Mutations in an antibody Fv directed at a RelE/ParE family toxin

A lone phenylalanine marks one side of a mostly helical site on the target, a type II toxin-antitoxin system RelE/ParE family toxin from Flavobacteriales. The binder is an antibody Fv. All structures and binding effects described here are inferred by computation, and none has been observed experimentally.

Target sequence, possibly one domain of the protein: MTYNLVILPQAQDEIHKAFEYYQHLSASALTNFDKQLEQVYHNLETNPFYQIRYKHLRAIPFKSFPFLVFFDVDQENYIIYIYSLFHTSQDPSKYPIR

Starting Fv: VH: EVQLVESGGGLVQPGGSLRLSCAASGFTISRYFMHWVRQAPGKGLEWVASIYLKNGLTYYADSVKGRFTISADTSKNTAYLQMNSLRAEDTAVYYCARNLSDDLMAIAYWGQGTLVTVSS VL: DIQMTQSPSSLSASVGDRVTITCRASQSIGDELAWYQQKPGKAPKLLIYSADTLQSGVPSRFSGSRSGTDFTLTISSLQPEDFATYYCQQTYLVKPTFGQGTKVEIK

Folding the sequences together gives this model.
């Protein structure tokens, strides 16, 4: 069984902003970010039970980019809610609330 | 086998509009950068527009911003270039093209081109 | 944006000659450069990507190299079928930029 991903509005905006940022650096930065984002999605769809890091939210890091993805698992319905793409240099006080 | 077939070129008056199509086969356009590159008679290659469907990003040369729109229909595996407010300097052969692979941006696959002539 | 300055604009050479075409980027682009061949009435054909890697099916007489922001396409022994126009293109940014082209003519 695999999980379905639902990307919440805050995460959608943050992902868009990351693509906007990397497209201006270089084509390789853009495509590498995209490949790692796809790998994160794949890992969550197959095994989402990463460590809980903030309140009820779990987190999965990127390998080569300074981001954590905060998410929650609805195990009963096989849904993963992606709350945030969080830049790891930001203050922890800005972690997603819900 | 990767193939790109452009269509929709022709003769149009200044200020007019045309829509170019690029029918793709042998791959899914949603995984690649798709480009339009033009070449005026006797001149060099000029990039016009690109689309990266995975994240909806579109890119335009300054010479065509506000007048041209690149788009795609994934169900038809086809890219489009809507050209409005055409000018004489837009006269060119228009090539549809695709990058080499997921992480290599070199433009490996080209269509045969379609001629657009903007003349009174 | 990155400007690609290609030289010469044209050259004449004989079959068997070594031909060198240069391309300079206006900023550092690493190895992110491609070379294309275009014959009259045809679409461009990719020859080299990543500055020095030959595309599949391209004869070994074609080679590419980089020194800083200067890039070179070399044809070690010019053949009759190599009469064409050659373009460089930076692949560093998402928006492609082409050089103006070099027309190679047979003497």
């Amino acid at each position: 069984m695999t999980y379905n991903l639902v990307i919440l509005p805050q995460a959608q905006d943050e992902i868009h902003k990351a693509f906007e940022y990397y497209q201006h650096l270089s084509a390789s930065a853009l495509t590498n970010f995209d490949k790692q984002l796809e790998q994160v999605y794949h890992n969550l769809e197959t095994n989402p039970f990463y460590q809980i890091r903030y309140k009820h939210l779990r987190a999965i890091p990127f390998k080569s980019f300074p981001f954590l993805v905060f998410f929650d698992v609805d195990q009963e319905n096989y849904i993963i809610y992606i709350y945030s793409l969080f830049h790891t240099s930001q203050d922890p006080s800005k972690y997603p609330i819900r | 086998e990767v193939q790109l077939v452009e269509s929709g070129g022709g003769l149009v008056q200044p200020g007019g509009s045309l829509r170019l199509s690029c029918a793709a086969s042998g791959f899914t356009i949603s995984r690649y950068f798709m480009h339009w590159v033009r070449q005026a008679p006797g001149k060099g290659l000029e990039w016009v527009a690109s689309i990266y469907l995975k994240n909806g990003l579109t890119y335009y040369a300054d010479s065509v911003k506000g007048r041209f729109t690149i788009s795609a229909d994934t169900s038809k595996n086809t890219a489009y270039l809507q050209m409005n407010s055409l000018r004489a300097e837009d006269t060119a052969v228009y090539y549809c093209a695709r990058n080499l692979s997921d992480d290599l941006m070199a433009i490996a696959y080209w269509g045969q081109g379609t001629l657009v002539t903007v003349s009174s | 944006d990155i400007q690609m300055t290609q030289s010469p604009s044209s050259l004449s050479a004989s079959v068997g000659d070594r031909v060198t075409i240069t391309c300079r980027a206006s900023q550092s682009i690493g190895d992110e450069l491609a070379w294309y061949q275009q014959k009259p009435g045809k679409a461009p054909k990719l020859l080299i990507y990543s500055a020095d890697t030959l595309q599949s099916g391209v004869p070994s007489r074609f080679s590419g190299s980089r020194s800083g922001t200067d890039f070179t396409l070399t044809i070690s022994s010019l053949q009759p079928e190599d009469f064409a126009t050659y373009y460089c293109q930076q692949t560093y940014l998402v928006k492609p930029t082409f050089g103006q082209g070099t027309k190679v003519e047979i003497k």

Numbering runs sequentially along each chain and follows no antibody scheme. Binder residues are labelled heavy or light, and unlabelled residues belong to the target.

In the starting model, heavy CDR-H2 reaches F19, Q23, L30 and the acidic pair D34 and E38. Heavy CDR-H3 meets A27 and K35, while light CDR-L3 lies against A27 and the loop residue S26. Each mutant is built on and compared with the reference, the best design up to that point, beginning with the starting Fv.

1. Light L93S, in CDR-L3, is expected to help. The leucine only grazes L25, S26 and A27, and the serine grazes A27 alone. Elsewhere, heavy F33 shifts its packing from L30 to T31, heavy Y52 settles against D34, and heavy L57 leaves Q23. Removing a poorly used hydrophobic side chain may let the Fv sit differently, although the local contacts offer no clear explanation. This mutant becomes the reference.

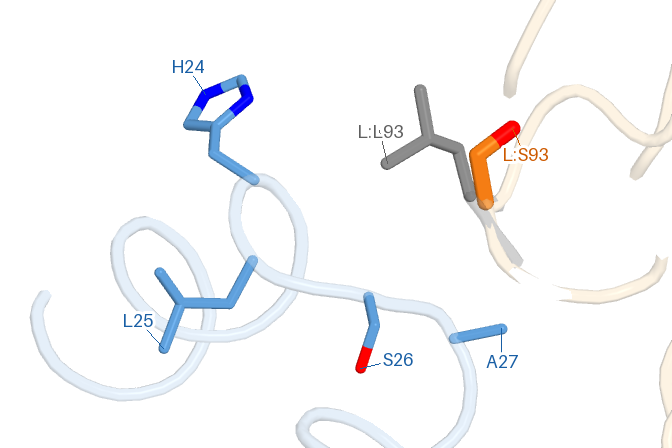
Light L93S beside H24, L25, S26 and A27, with the old side chain in gray, the new one in orange and target residues in blue. The close-ups each come from a single predicted structure, whose polar contacts are dashed; the text counts only contacts that most of the models share.

2. Together, heavy N55R and heavy M105N are expected to help. In CDR-H2, the asparagine hardly reaches F19 and L30, whereas the arginine packs against F19 and D34 and forms a salt bridge with D34. A long side chain with a positive tip plausibly suits a spot where an aromatic ring adjoins an acid. In CDR-H3, heavy N105 gives up the methionine's packing on A27 and only brushes A27, S28 and T31. Light E32 gains a hydrogen bond to S28. The two mutations are not separated here, and both enter the reference.

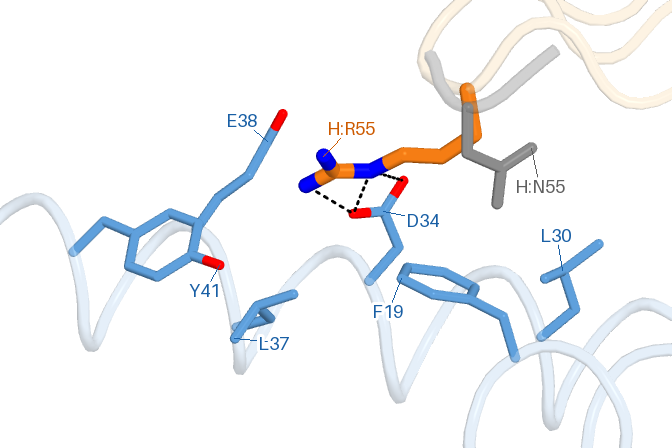
Heavy N55R with F19, L30, D34 and E38.

3. The combination of heavy R55K, heavy Y59T and light Y92D is expected to hurt severely. The lysine keeps the arginine's packing and salt bridge. Heavy T59, in CDR-H2, loses both the tyrosine's hydrogen bond to Q23 and its packing there. Light D92 retains the main-chain hydrogen bond with A27 but lets go of S26 and the L25 backbone, and heavy L57 comes off L30. The lost tyrosine contacts are likely causes, though the blame cannot be apportioned. The reference stands.

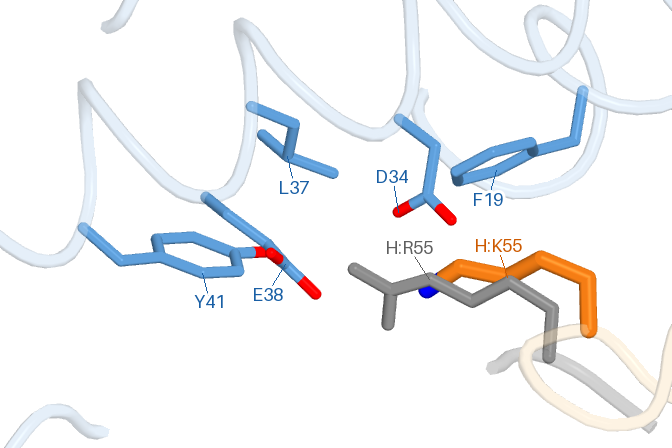
Heavy R55K with F19, D34 and E38.

4. Light Y92K is expected to make little difference. The lysine loses the hydrogen bond to the L25 backbone, but still lies against S26 and keeps the main-chain bond with A27, which requires no particular side chain. An aromatic ring therefore seems dispensable here. The mutation is not adopted.

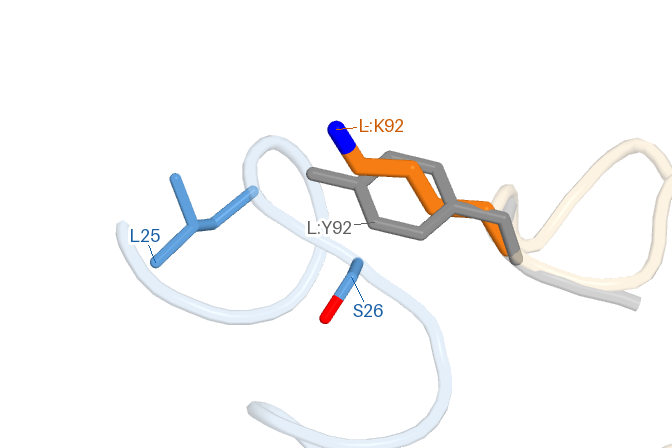
Light Y92K beside L25 and S26.

5. Heavy Y52F, heavy D103G and light Y92I are jointly expected to hurt a great deal. Lacking the hydroxyl, heavy F52 in CDR-H2 cannot hydrogen bond to D34, and it leaves L30 while staying against T31 and D34. Heavy G103 exchanges the CDR-H3 salt bridge with K35 for a backbone hydrogen bond to T31. Light I92 keeps the same contacts as the tolerated lysine, and the salt bridge to E38 passes from heavy R31 to heavy R55. Suspicion thus falls mainly on the lost polar bonds to D34 and K35. None of these mutations is kept.

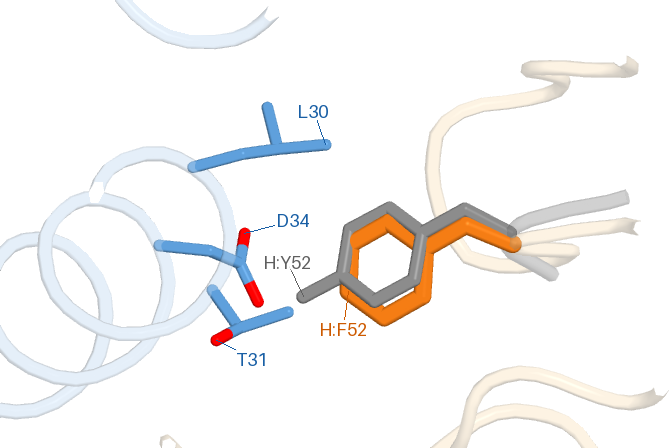
Heavy Y52F with L30, T31 and D34.

6. For heavy T58A, the expected effect is neutral. Although this CDR-H2 position lies between residues that touch the target, neither threonine nor alanine makes a lasting contact with it. The reference keeps threonine.

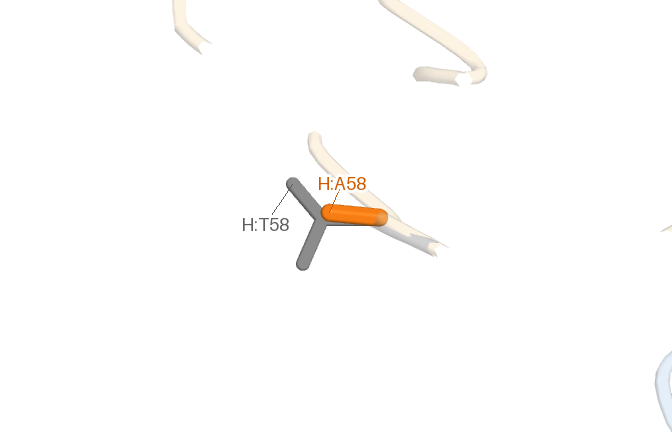
Heavy T58A, with no target residue near enough to be drawn.

7. Little change is expected from heavy K54R with light D31N and light E32D. The arginine preserves the lysine's salt bridges to D34 and E38 and adds packing on E38, which again trades heavy R31 for heavy R55 as a partner. In CDR-L1, light position 31 stays clear of the target, and the shorter light D32 loses the hydrogen bond to S28. These changes may each be minor or may cancel out. The reference is unchanged.

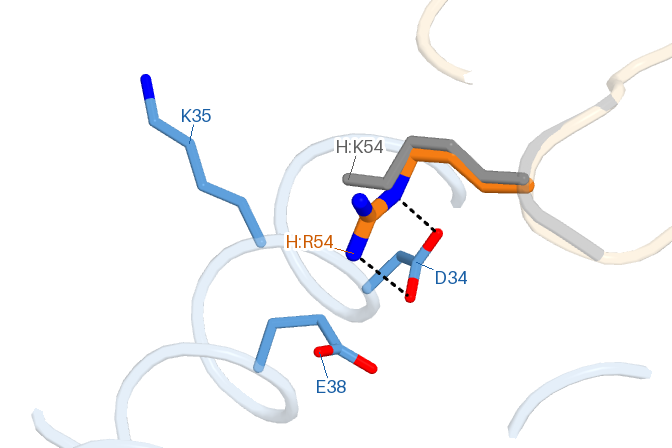
Heavy K54R with D34, K35 and E38.

8. Heavy R55K, heavy Y59R and heavy D103Y are expected to hurt considerably as a set. This time the lysine holds F19 but loses D34. Heavy R59 merely skims Q23 and H24, and heavy L57 leaves L30. Heavy Y103 rests against K35 without complementing its charge, and heavy D102 takes over that salt bridge. New hydrogen bonds from heavy N105 to T31 and the A27 backbone apparently cannot offset the weakened CDR-H2 contacts. The set is discarded.

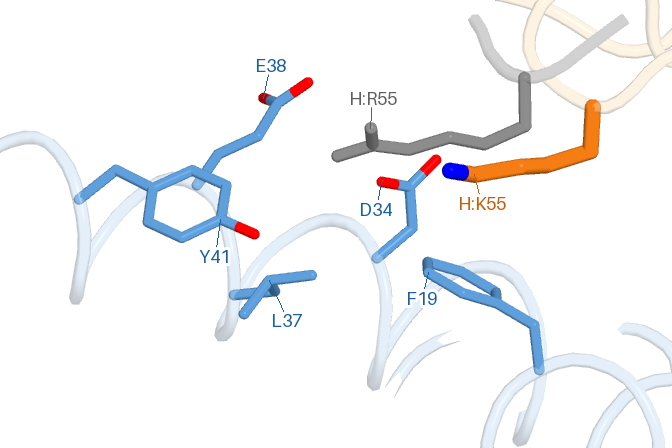
Heavy R55K alongside F19, D34, L37, E38 and Y41.

9. With heavy F33W, heavy L57T and heavy Y59S, the mutant is expected to be hurt badly. In CDR-H1, the tryptophan packs against A27, L30 and T31, where phenylalanine makes only glancing contact. Heavy T57 stays on L30 and adds a hydrogen bond to Q23, but heavy S59 no longer reaches the target. Additional contacts evidently do not guarantee a better prediction. Mutants 3 and 8 also lose the hold of heavy Y59 on Q23, which suggests that it matters, although all carry other mutations. The reference is retained.

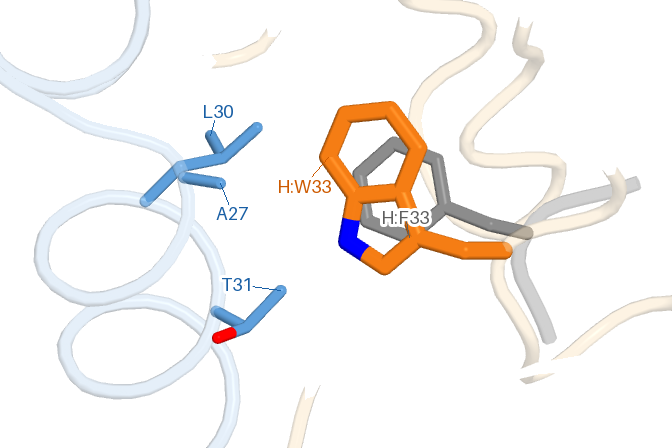
Heavy F33W with A27, L30 and T31.

10. Pairing heavy N99D with light Y92K is expected neither to help nor to hurt. Heavy position 99, in CDR-H3, has no stable target contact as either amide or acid. The lysine behaves as in mutant 4, keeping S26 and A27 while releasing L25, and heavy F33 gains packing on L30. The added acid appears harmless, but the pair is not carried forward.

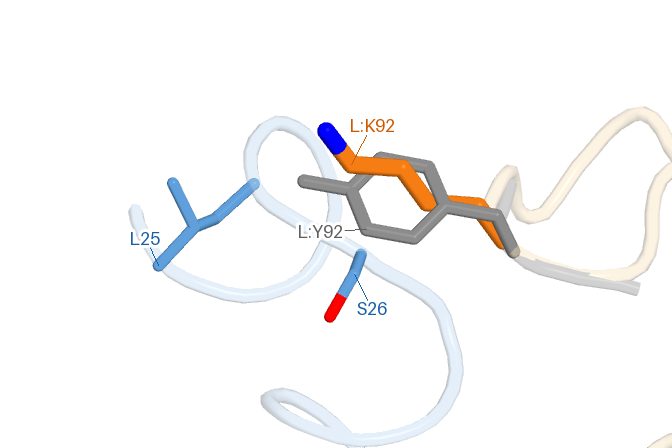
Light Y92K next to L25 and S26.

11. Heavy R31N, in CDR-H1, is expected to leave binding about the same. The asparagine loses the arginine's salt bridge to E38. Heavy K54 also releases E38, while heavy R55 picks it up. This acid seems able to accept whichever basic side chain is available, which could explain the tolerance. Heavy R31 remains in the reference.

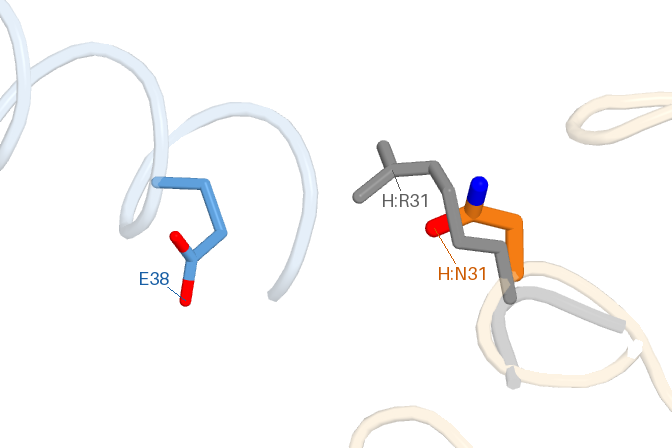
Heavy R31N near E38.

12. Heavy K54P, heavy N99D and heavy A106G, taken together, are expected to help. The proline gives up the salt bridges to D34 and E38 and scarcely touches D34, while heavy positions 99 and 106 in CDR-H3 remain off the target. Around them, heavy R55 gains E38, heavy D102 joins heavy D103 in pairing with K35, and heavy D103 adds a hydrogen bond to T31. The links from heavy R31 to E38 and light E32 to S28 disappear. Proline restricts a backbone and glycine frees it, so altered loop shapes may be responsible, but no single mutation can be credited. All three enter the reference.

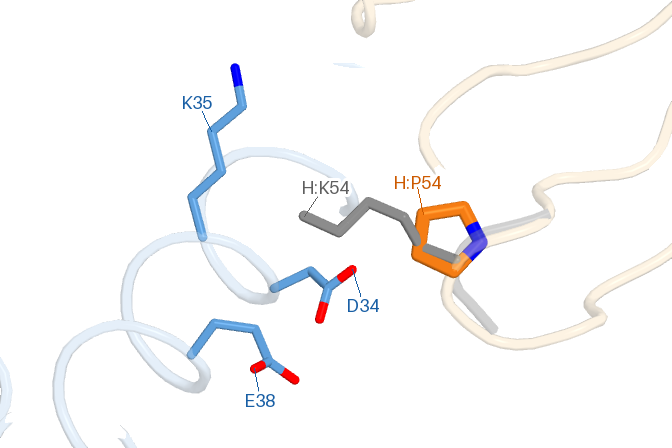
Heavy K54P with D34, K35 and E38.

13. The reversion heavy R55N is expected to hurt. Asparagine still contacts F19, but loses the packing on D34 and the salt bridges to D34 and E38. As the only mutation, it shows that the predictions prefer arginine in this reference, probably because it supplies the positive charge for the acidic pair now that heavy K54 is gone. Arginine stays.

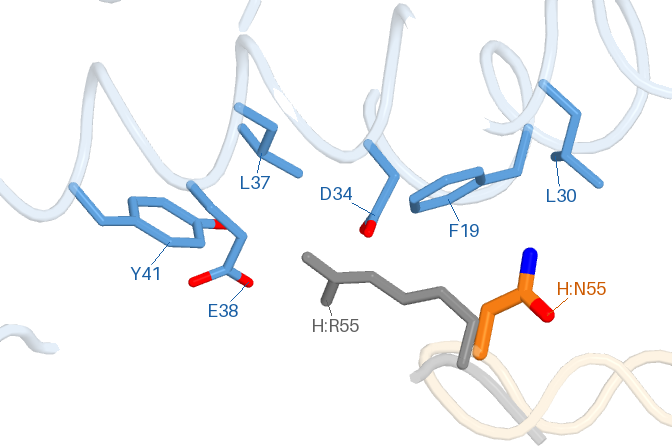
Heavy R55N with F19, L30, D34 and E38.

14. On its own, heavy Y52Q is expected to hurt greatly. Glutamine preserves a hydrogen bond to D34 but none of the ring's packing against L30, T31 and D34. Heavy D103 also loses its salt bridge to K35 as it settles onto T31. The hydrogen bond alone thus seems insufficient without a broad ring lying across the helix. The reference keeps tyrosine.

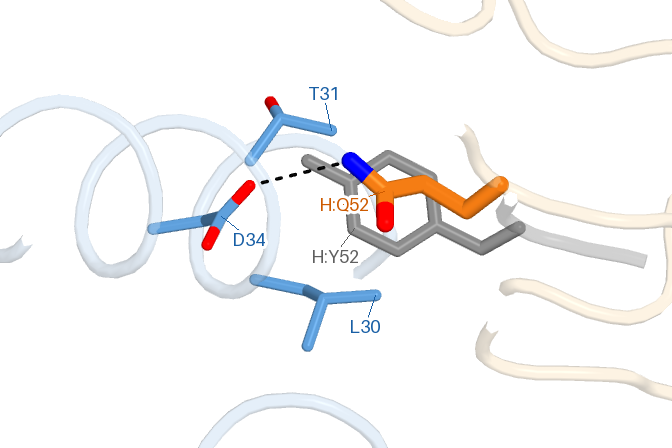
Heavy Y52Q with L30, T31 and D34.

15. Heavy Y52R combined with heavy Y59F is expected to hurt. The arginine forms a salt bridge with D34 and packs on T31, but no longer covers L30 or D34. Heavy F59 loses the hydrogen bond to Q23 while packing on Q23 and L30. Heavy L57 gains F19, and light V94 gains Q23. The setback is milder than in mutant 14, perhaps because the charge pair and extra packing compensate in part. Neither mutation is kept.

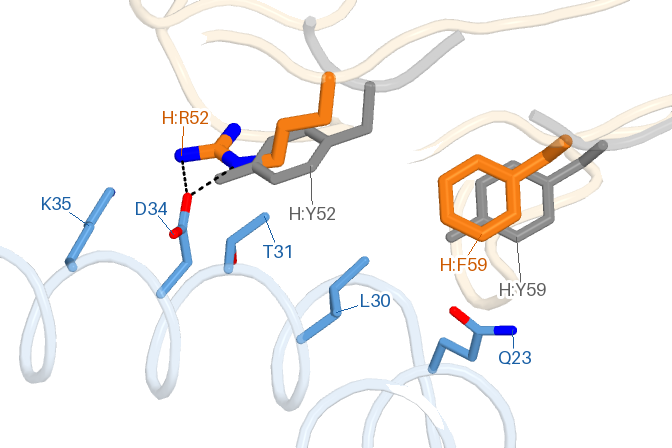
Heavy Y52R and heavy Y59F with Q23, L30, T31 and D34.

16. Heavy F33L and heavy R55I are together expected to hurt sharply. The leucine falls away from T31. Like asparagine before it, the isoleucine keeps F19 but cannot pair with D34 or E38. The larger loss than in mutant 13 could reflect the missing ring at heavy position 33, a branched hydrophobic group beside the acids, or both. The reference again stands.

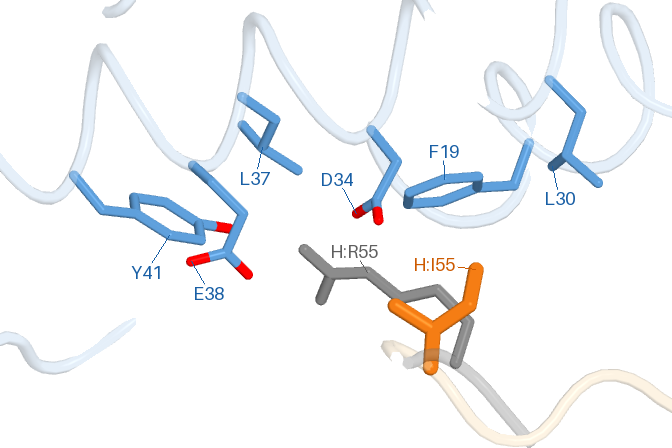
Heavy R55I with F19, L30, D34 and E38.

17. Heavy Y52E is expected to hurt severely. The complex cannot be modelled with confidence, so the glutamate's contacts are unknown. It removes the ring that covers L30, T31 and D34, and would put a negative charge where tyrosine hydrogen bonds to D34. Lost packing and repulsion are both plausible causes. The mutation is not adopted.

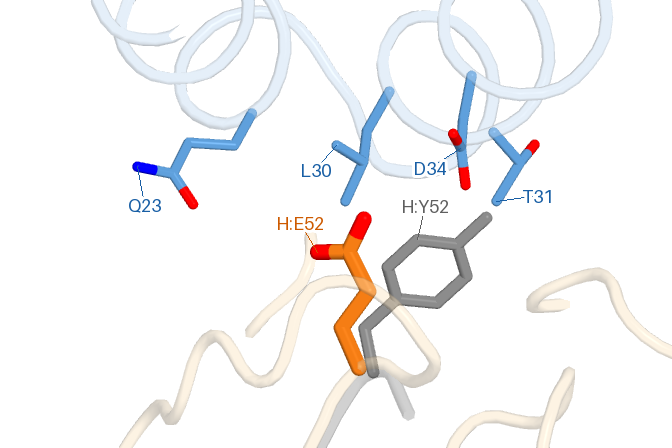
Heavy Y52E laid onto the pose of the reference, with Q23, L30, T31 and D34.

The best design overall is mutant 12, which carries light L93S and heavy K54P, N55R, N99D, M105N and A106G. It is predicted to bind far better than the starting Fv, and its interface is modelled with confidence.

Final Fv: VH: EVQLVESGGGLVQPGGSLRLSCAASGFTISRYFMHWVRQAPGKGLEWVASIYLPRGLTYYADSVKGRFTISADTSKNTAYLQMNSLRAEDTAVYYCARDLSDDLNGIAYWGQGTLVTVSS VL: DIQMTQSPSSLSASVGDRVTITCRASQSIGDELAWYQQKPGKAPKLLIYSADTLQSGVPSRFSGSRSGTDFTLTISSLQPEDFATYYCQQTYSVKPTFGQGTKVEIK

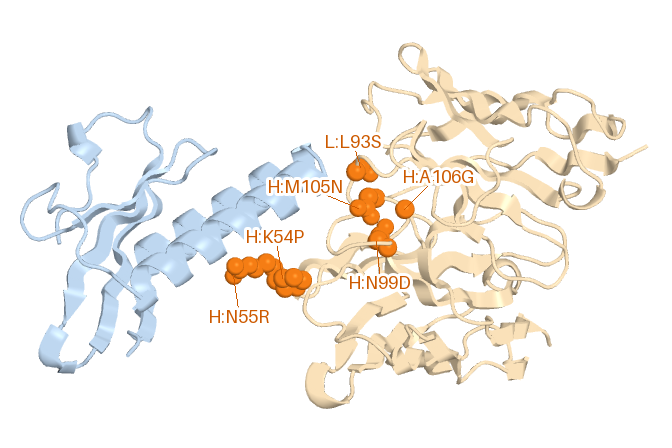
The whole final complex, with the target in pale blue, the binder in pale orange and side chains that differ from the start as orange spheres.

The predictions favor a binder that covers the helical face at L30 and T31 while complementing the charges beside it. The clearest preferences are for tyrosine at heavy 52, which combines that packing with a hydrogen bond to D34, and arginine at heavy 55, which lies against F19 and pairs with D34 and E38. Evidence from combined mutations also supports tyrosine at heavy 59 for Q23 and, more weakly, phenylalanine at heavy 33 for T31. In the final model, the acids heavy D102 and D103 meet K35, while the aliphatic side chains of heavy L57, heavy L104 and light V94 cover L30 and A27.

The periphery appears more permissive. Light 92 accepts tyrosine or lysine, both of which keep the S26 packing and the main-chain bond to A27, and the mutations at heavy 31 and 58 change little. The predictions argue against replacing the ring at heavy 52, particularly with an acid, removing the positive charge at heavy 55, or giving up the contact between heavy 59 and Q23.